Designing a minibinder against RutR

The target is RutR, a helix-turn-helix transcriptional regulator from Gammaproteobacteria. The site considered here is a mostly helical surface that mixes hydrophobic, polar and charged side chains.

Target sequence: MAQRAEKKTGKRSQAVSAKRQAILTAALNTFSQFGIHGTRLEQVAELAGVSKTNLLYYYPSKEALYVAVLRQILDIWLAPLKAFREDFAPLVAIKEYIRLKLEVSRDYPQASRLFCMEMLAGAPLLMAELTGDLRALIDEKSALIAGWVASGKLAPVDPHHLIFMIWASTQHYADFAPQVEAVTGATLRDEAFFNQTVENVQRIIIEGIRVR

Starting binder, 67 residues: MTEEEARKAFENGEYVKHRGFRIFYIKKKNPDPDYKPYTYTHPQYGIEEFKTVKEVLDAIDEIMDSQ

Co-folded model of the target and the binder:
Amino acid sequence: MAQRAEKKTGKRSQAVSAKRQAILTAALNTFSQFGIHGTRLEQVAELAGVSKTNLLYYYPSKEALYVAVLRQILDIWLAPLKAFREDFAPLVAIKEYIRLKLEVSRDYPQASRLFCMEMLAGAPLLMAELTGDLRALIDEKSALIAGWVASGKLAPVDPHHLIFMIWASTQHYADFAPQVEAVTGATLRDEAFFNQTVENVQRIIIEGIRVR
Amino acid sequence: MTEEEARKAFENGEYVKHRGFRIFYIKKKNPDPDYKPYTYTHPQYGIEEFKTVKEVLDAIDEIMDSQ
């Protein structure tokens, strides 16, 4: 009885998660190509291999689906920052964070561009997430970085500006990939260029915050 | 990587990568008893959370061993 109920509940949860994720992946692809206004839910359902009715069971509107896609992007993007702790070696942690951010820009440029498009429009649909969970996270991690500065582990730097520089410098290679490719002949998917990018972005930022 | 190696890495403030998956430890000061601090992104189910190092390593091993 209990064992069968647990397996049934767990199996149903996995099936729901798989359909939800298929819809989110299809929506990311469709929204990133056509924008929210140019996307029809029928297109998303077809790409996800589900009916429109089934899609609406999980996401009752195009706007709800769009917000859900952006929330997933944020959750994945912010996990490395959420993992920061006061007992990390700060320069090592920040150096690795920069690499992780560039890996995300290399591997998920569509997601970065969709998030960027929402921000450039003034975050009409994502503002609640920015002022809620994101603000709370940044407040927490800014206090952590300030503690590193106060204890002499980092050179003086405003934590918000450090975070913004890391985001801006790493996301540029996804958000402005056409410019990067036009100017250099390469993208982050070129292994040599990726390695050069990591080395240069890490060096520039780290040498700005290293204690002398 | 073994459970012991991973646990030690998390305690030392290190990022962990196990069989191609990045695992993040998100520690909270006063967590609920049900709080699940270990996360990775499942290719099919999205973000998954676990209470222990063993659970997250086993979940990744199950994926990789089934291929």

All structures here are computed, so every effect on binding is a prediction rather than a measurement. Each candidate is made from the working design, the best binder so far. At first this is the starting sequence, which has no reliable placement on RutR.

Problem: What follows from G to Y at position 13 and Y to F at position 15, both in a binder loop?

Solution: The candidate is a poorer predicted binder and is set aside. Position 13 gains a ring and position 15 loses a hydroxyl, but neither design docks convincingly, so contacts cannot explain the decline.

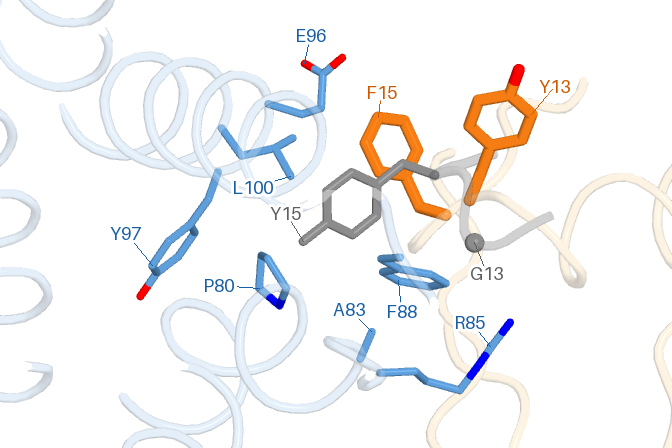
G to Y at position 13 and Y to F at position 15 near target F88, E96 and L100, with old side chains gray, new ones orange and target residues blue. Each close-up shows one of several predicted models, with close polar atoms joined by dashes; a bond that most other predictions lack is treated as absent in the text.

Problem: How does the binder fare with I to E at loop position 26 and Y to M at position 40, in strand 3?

Solution: Predicted affinity is far higher, and this becomes the working design. The binder now has a credible placement. Its E26 lies against target K82, a plausible charge match, though also near the target's acidic E140. Binder M40 makes no lasting contact, and neither substitution can be credited alone.

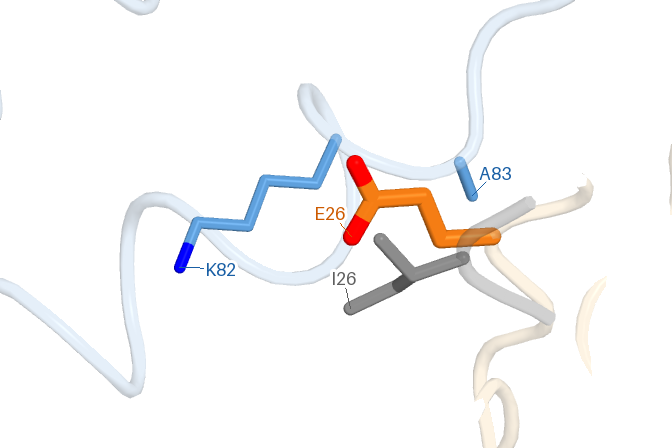
I to E at position 26, with target K82 and A83.

Problem: What about Y to R at position 25, in strand 2, with A to W at position 59, in helix 2?

Solution: The pair is predicted to bind far worse and is dropped. Binder Y25 only grazes target A83 and R85, and binder A59 has no consistent partner, yet replacing them leaves no dependable placement. Repulsion from target R85 or the tryptophan's bulk could be responsible.

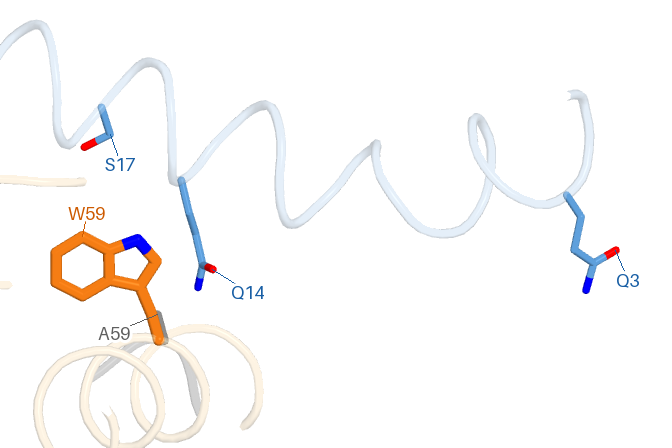
A to W at position 59, with target Q3, Q14 and S17.

Problem: What happens in the loops with Y to N at position 15 and E back to I at position 26?

Solution: This is a better predicted binder, and both substitutions carry forward. Binder Y15 rests on target L100 and hydrogen-bonds to E103, whereas N15 bonds to target E96. Binder I26 covers target K82 and A83 without putting a negative charge near E140. Either change may account for the gain.

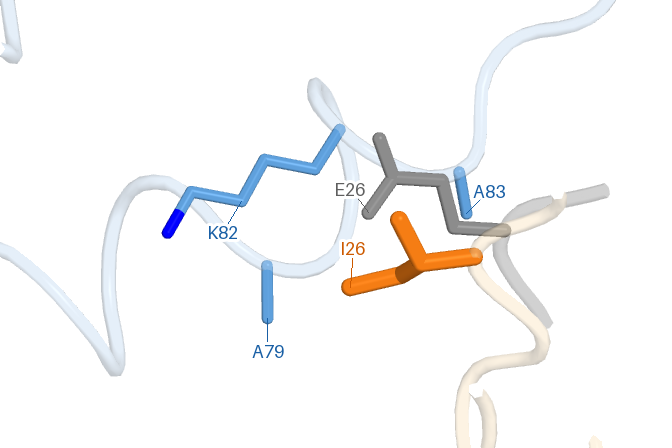
E to I at position 26, with target A79, K82 and A83.

Problem: What comes of R to Y at position 22, in strand 2, plus E to Y at position 62, in helix 2?

Solution: The candidate outperforms the working design in silico and replaces it. Binder R22 meets target L100 and forms a salt bridge with E103, while Y22 lies against both and hydrogen-bonds to E103. A ring with a polar tip seems suited to this mixed patch. However, position 62 also loses its hydrogen bond to target Q14, and binder N15 engages target E96 more fully, so the cause is not isolated.

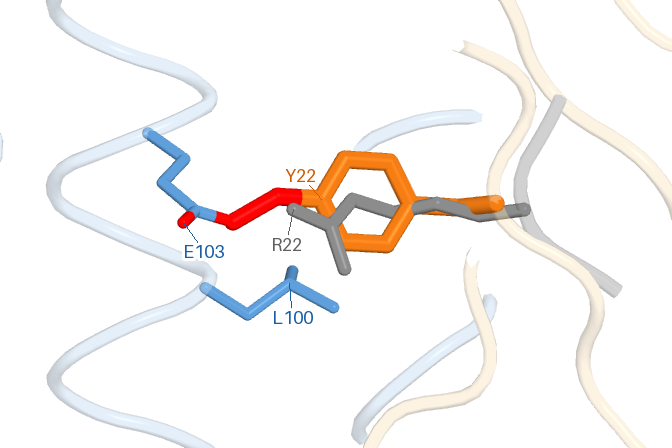
R to Y at position 22, with target L100 and E103.

Problem: How do the loops respond to G to Y at position 13 and P to Y at position 43?

Solution: Predicted affinity is about the same, so the working design stays. Binder G13 only skims the surface, while Y13 meets target F88, A89 and V92 and bonds to the D87 backbone. Binder P43 touches target Y108, and Y43 adds I76, V104, A111 and a hydrogen bond to W77. The wider contact brings no evident benefit.

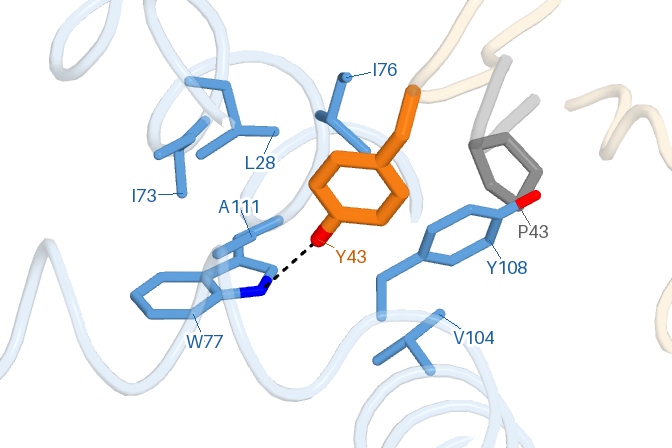
P to Y at position 43, with target I76, W77, V104 and Y108.

Problem: What is the effect of F to K at position 10, in helix 1, with I to L at loop position 26?

Solution: Predicted affinity is lower, and neither is kept. Position 10 still brushes target R85 and F88, and position 26 still meets target K82 and A83. The contacts leave this unexplained, although a lysine near R85 may be unfavorable.

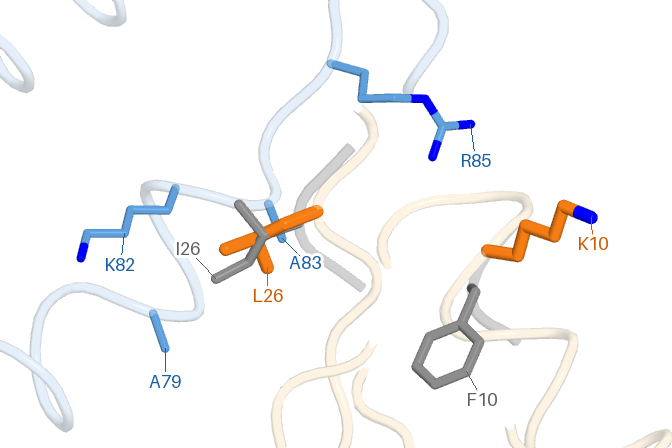
F to K at position 10 and I to L at position 26, with target K82, A83 and R85.

Problem: What results from N to A at loop position 15 and F to L at position 24, in strand 2?

Solution: The candidate is a far poorer predicted binder and is discarded. In the working design, N15 hydrogen-bonds with target E96 and touches L100, while binder F24 sits on target A79, P80 and L100. The candidate has no reliable placement, perhaps because it lacks the amide, the broad aromatic face or both.

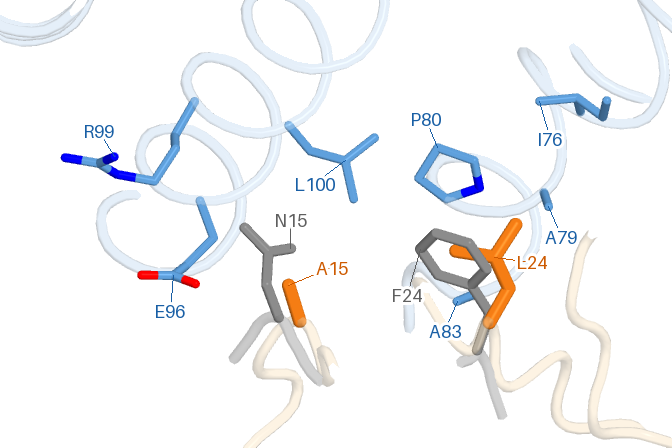
N to A at position 15 and F to L at position 24, overlaid on the working design's pose, with target A79, P80, E96 and L100.

Problem: Where do F to R at position 10, in helix 1, and Y to V at position 22, in strand 2, lead?

Solution: The pair underperforms by a wide margin in silico and is not adopted. Binder V22 keeps target L100 but loses the tyrosine's hold on E103. Binder R10 replaces a glancing contact with a positive charge near target R85. Both are plausible costs, despite a new contact between binder Y62 and target Q14.

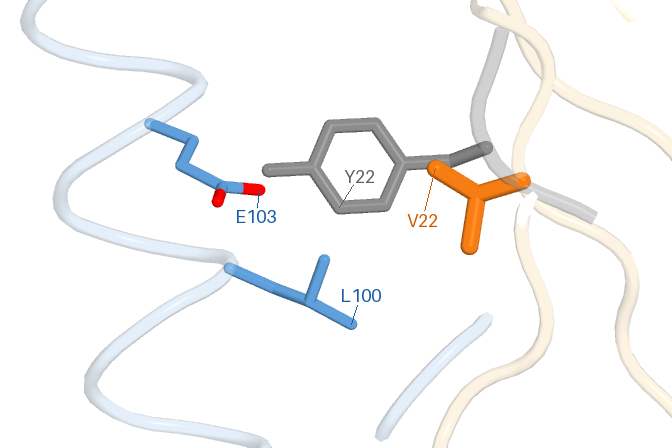
Y to V at position 22, with target L100 and E103.

Problem: How about Y to W at position 25, in strand 2, and P to R at loop position 43?

Solution: Predicted binding is essentially unchanged, and the working design stands. Binder W25 leans more fully on target R85, binder R43 reaches target D107 as well as Y108, and the binder's F10 backbone bonds to R85. These additions may be too peripheral to matter.

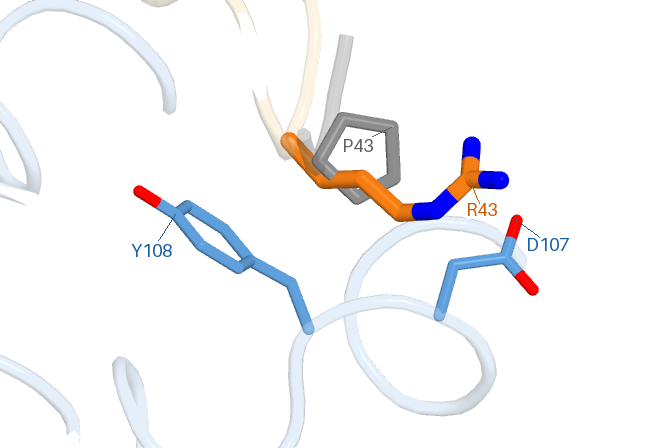
P to R at position 43, with target D107 and Y108.

Problem: What does K to M at position 17, in strand 1, do alone?

Solution: It is predicted to bind worse, so lysine stays. Binder K17 lies near the similarly charged target R106, but methionine finds no steady partner, and binder N15 loses its backbone hydrogen bond to target E96. Removing an apparent repulsion may disturb useful interactions nearby.

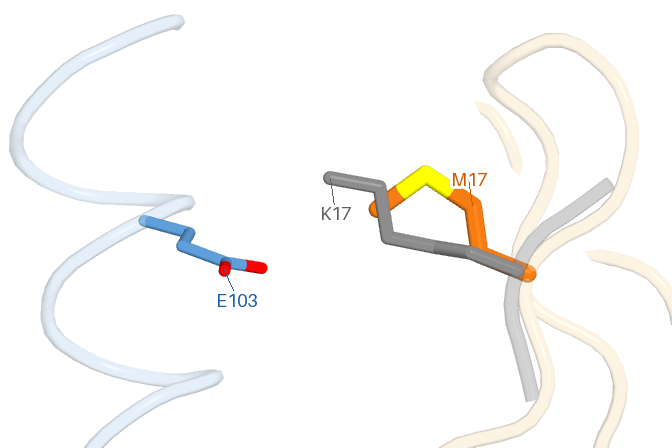
K to M at position 17, with target E103.

Problem: What happens when Y to R at position 22, in strand 2, accompanies P to V at loop position 43?

Solution: The candidate roughly ties in silico and is not carried forward. Binder R22 keeps target L100 and trades the hydrogen bond to E103 for a salt bridge. Binder V43 touches target Y108 as proline does, while binder N15 loses its backbone bond to target E96. The substitutions could each be neutral, or they could cancel.

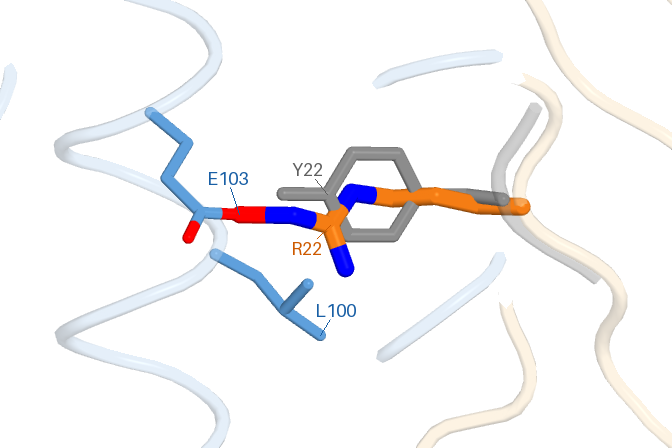
Y to R at position 22, with target L100 and E103.

Problem: What follows from F to Y at position 24, in strand 2, and I to A at position 47, in strand 4?

Solution: Predicted affinity hardly moves, and the working design remains. Binder Y24 keeps the ring's contacts and adds target A83. Binder A47 scarcely reaches target Q72, D75 and I76, where isoleucine rests, and binder N15 loosens its hold on target E96 and L100. Binder Y62 gains target Q14, but the contacts do not clearly explain the tie.

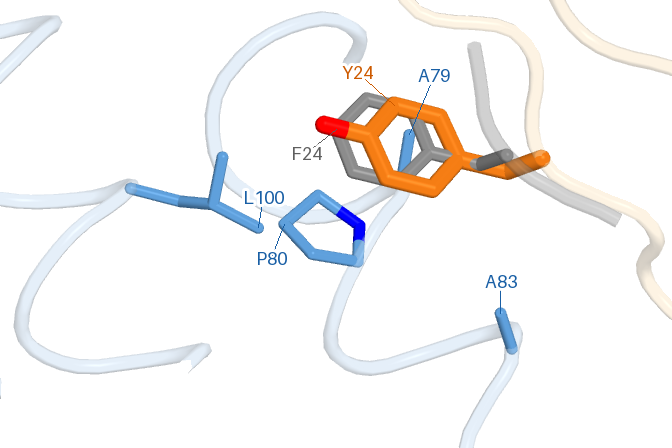
F to Y at position 24, with target A79, P80, A83 and L100.

Problem: How does P to V at loop position 43 fare by itself?

Solution: It is predicted to bind better and becomes the working design. Valine keeps target Y108 and adds W77. Binder E14 now meets target E96, and the binder's Q44 backbone bonds to target Q21, though binder I47 leaves target Q72. Replacing rigid proline may let the loop settle against the aromatic patch. This also suggests that R22 offsets the benefit when the two are paired.

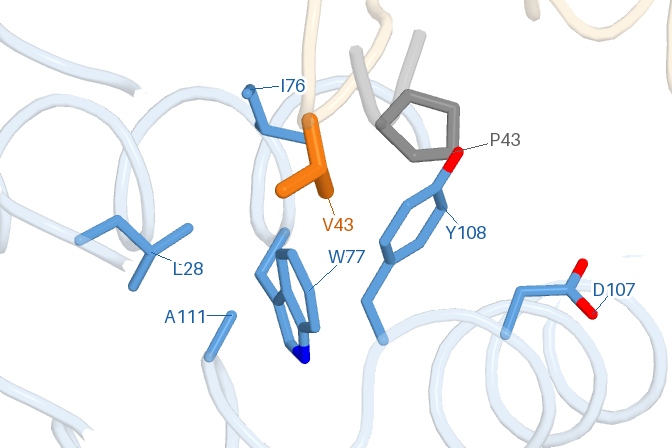
P to V at position 43, with target I76, W77 and Y108.

Problem: What does F to Y at position 24, in strand 2, do on its own?

Solution: The result is a poorer predicted binder, so phenylalanine stays. Here binder F24 touches target A79, P80, A83 and L100. Tyrosine loses A83, and the bond from binder Q44 to target Q21 disappears. The hydroxyl may fit this nonpolar patch less well, though the earlier tie suggests that any cost depends on context.

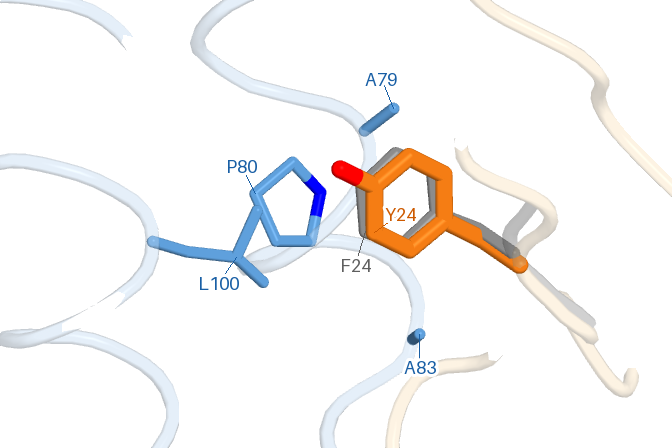
F to Y at position 24, beside target A79, P80, A83 and L100.

The best design overall is the candidate made by P to V at position 43 alone. It differs from the start at N15, Y22, M40, V43 and Y62, has a confidently modeled interface and is predicted to bind far better.

Final sequence: MTEEEARKAFENGENVKHRGFYIFYIKKKNPDPDYKPYTMTHVQYGIEEFKTVKEVLDAIDYIMDSQ

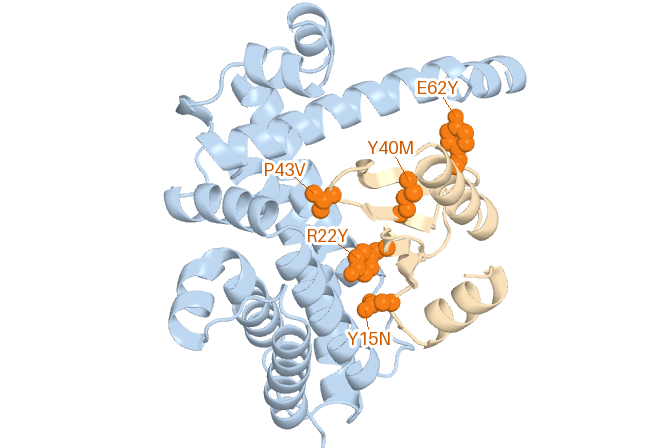
The final complex, with the target pale blue, the binder pale orange and side chains that differ from the start as orange spheres.

The predictions favor a binder with phenylalanine at position 24 on the target's nonpolar A79, P80, A83 and L100, flanked by hydrogen-bonding side chains: asparagine at 15 for target E96 and tyrosine at 22 for target E103. They also favor lysine at 17, which forms a salt bridge with E103 in the final model. Branched hydrophobic residues complete the pattern, with valine at 43 against target W77 and Y108 and isoleucine at 26 against target K82 and A83. Only the preferences at 17, 24 and 43 rest on single substitutions.

The predictions discourage methionine at 17 and tyrosine at 24 and, on the evidence of paired changes, smaller side chains at 15, 22 and 24 or new positive charges at 10 and 25, near target R85. Larger side chains that simply touch more of RutR do not reliably raise predicted affinity.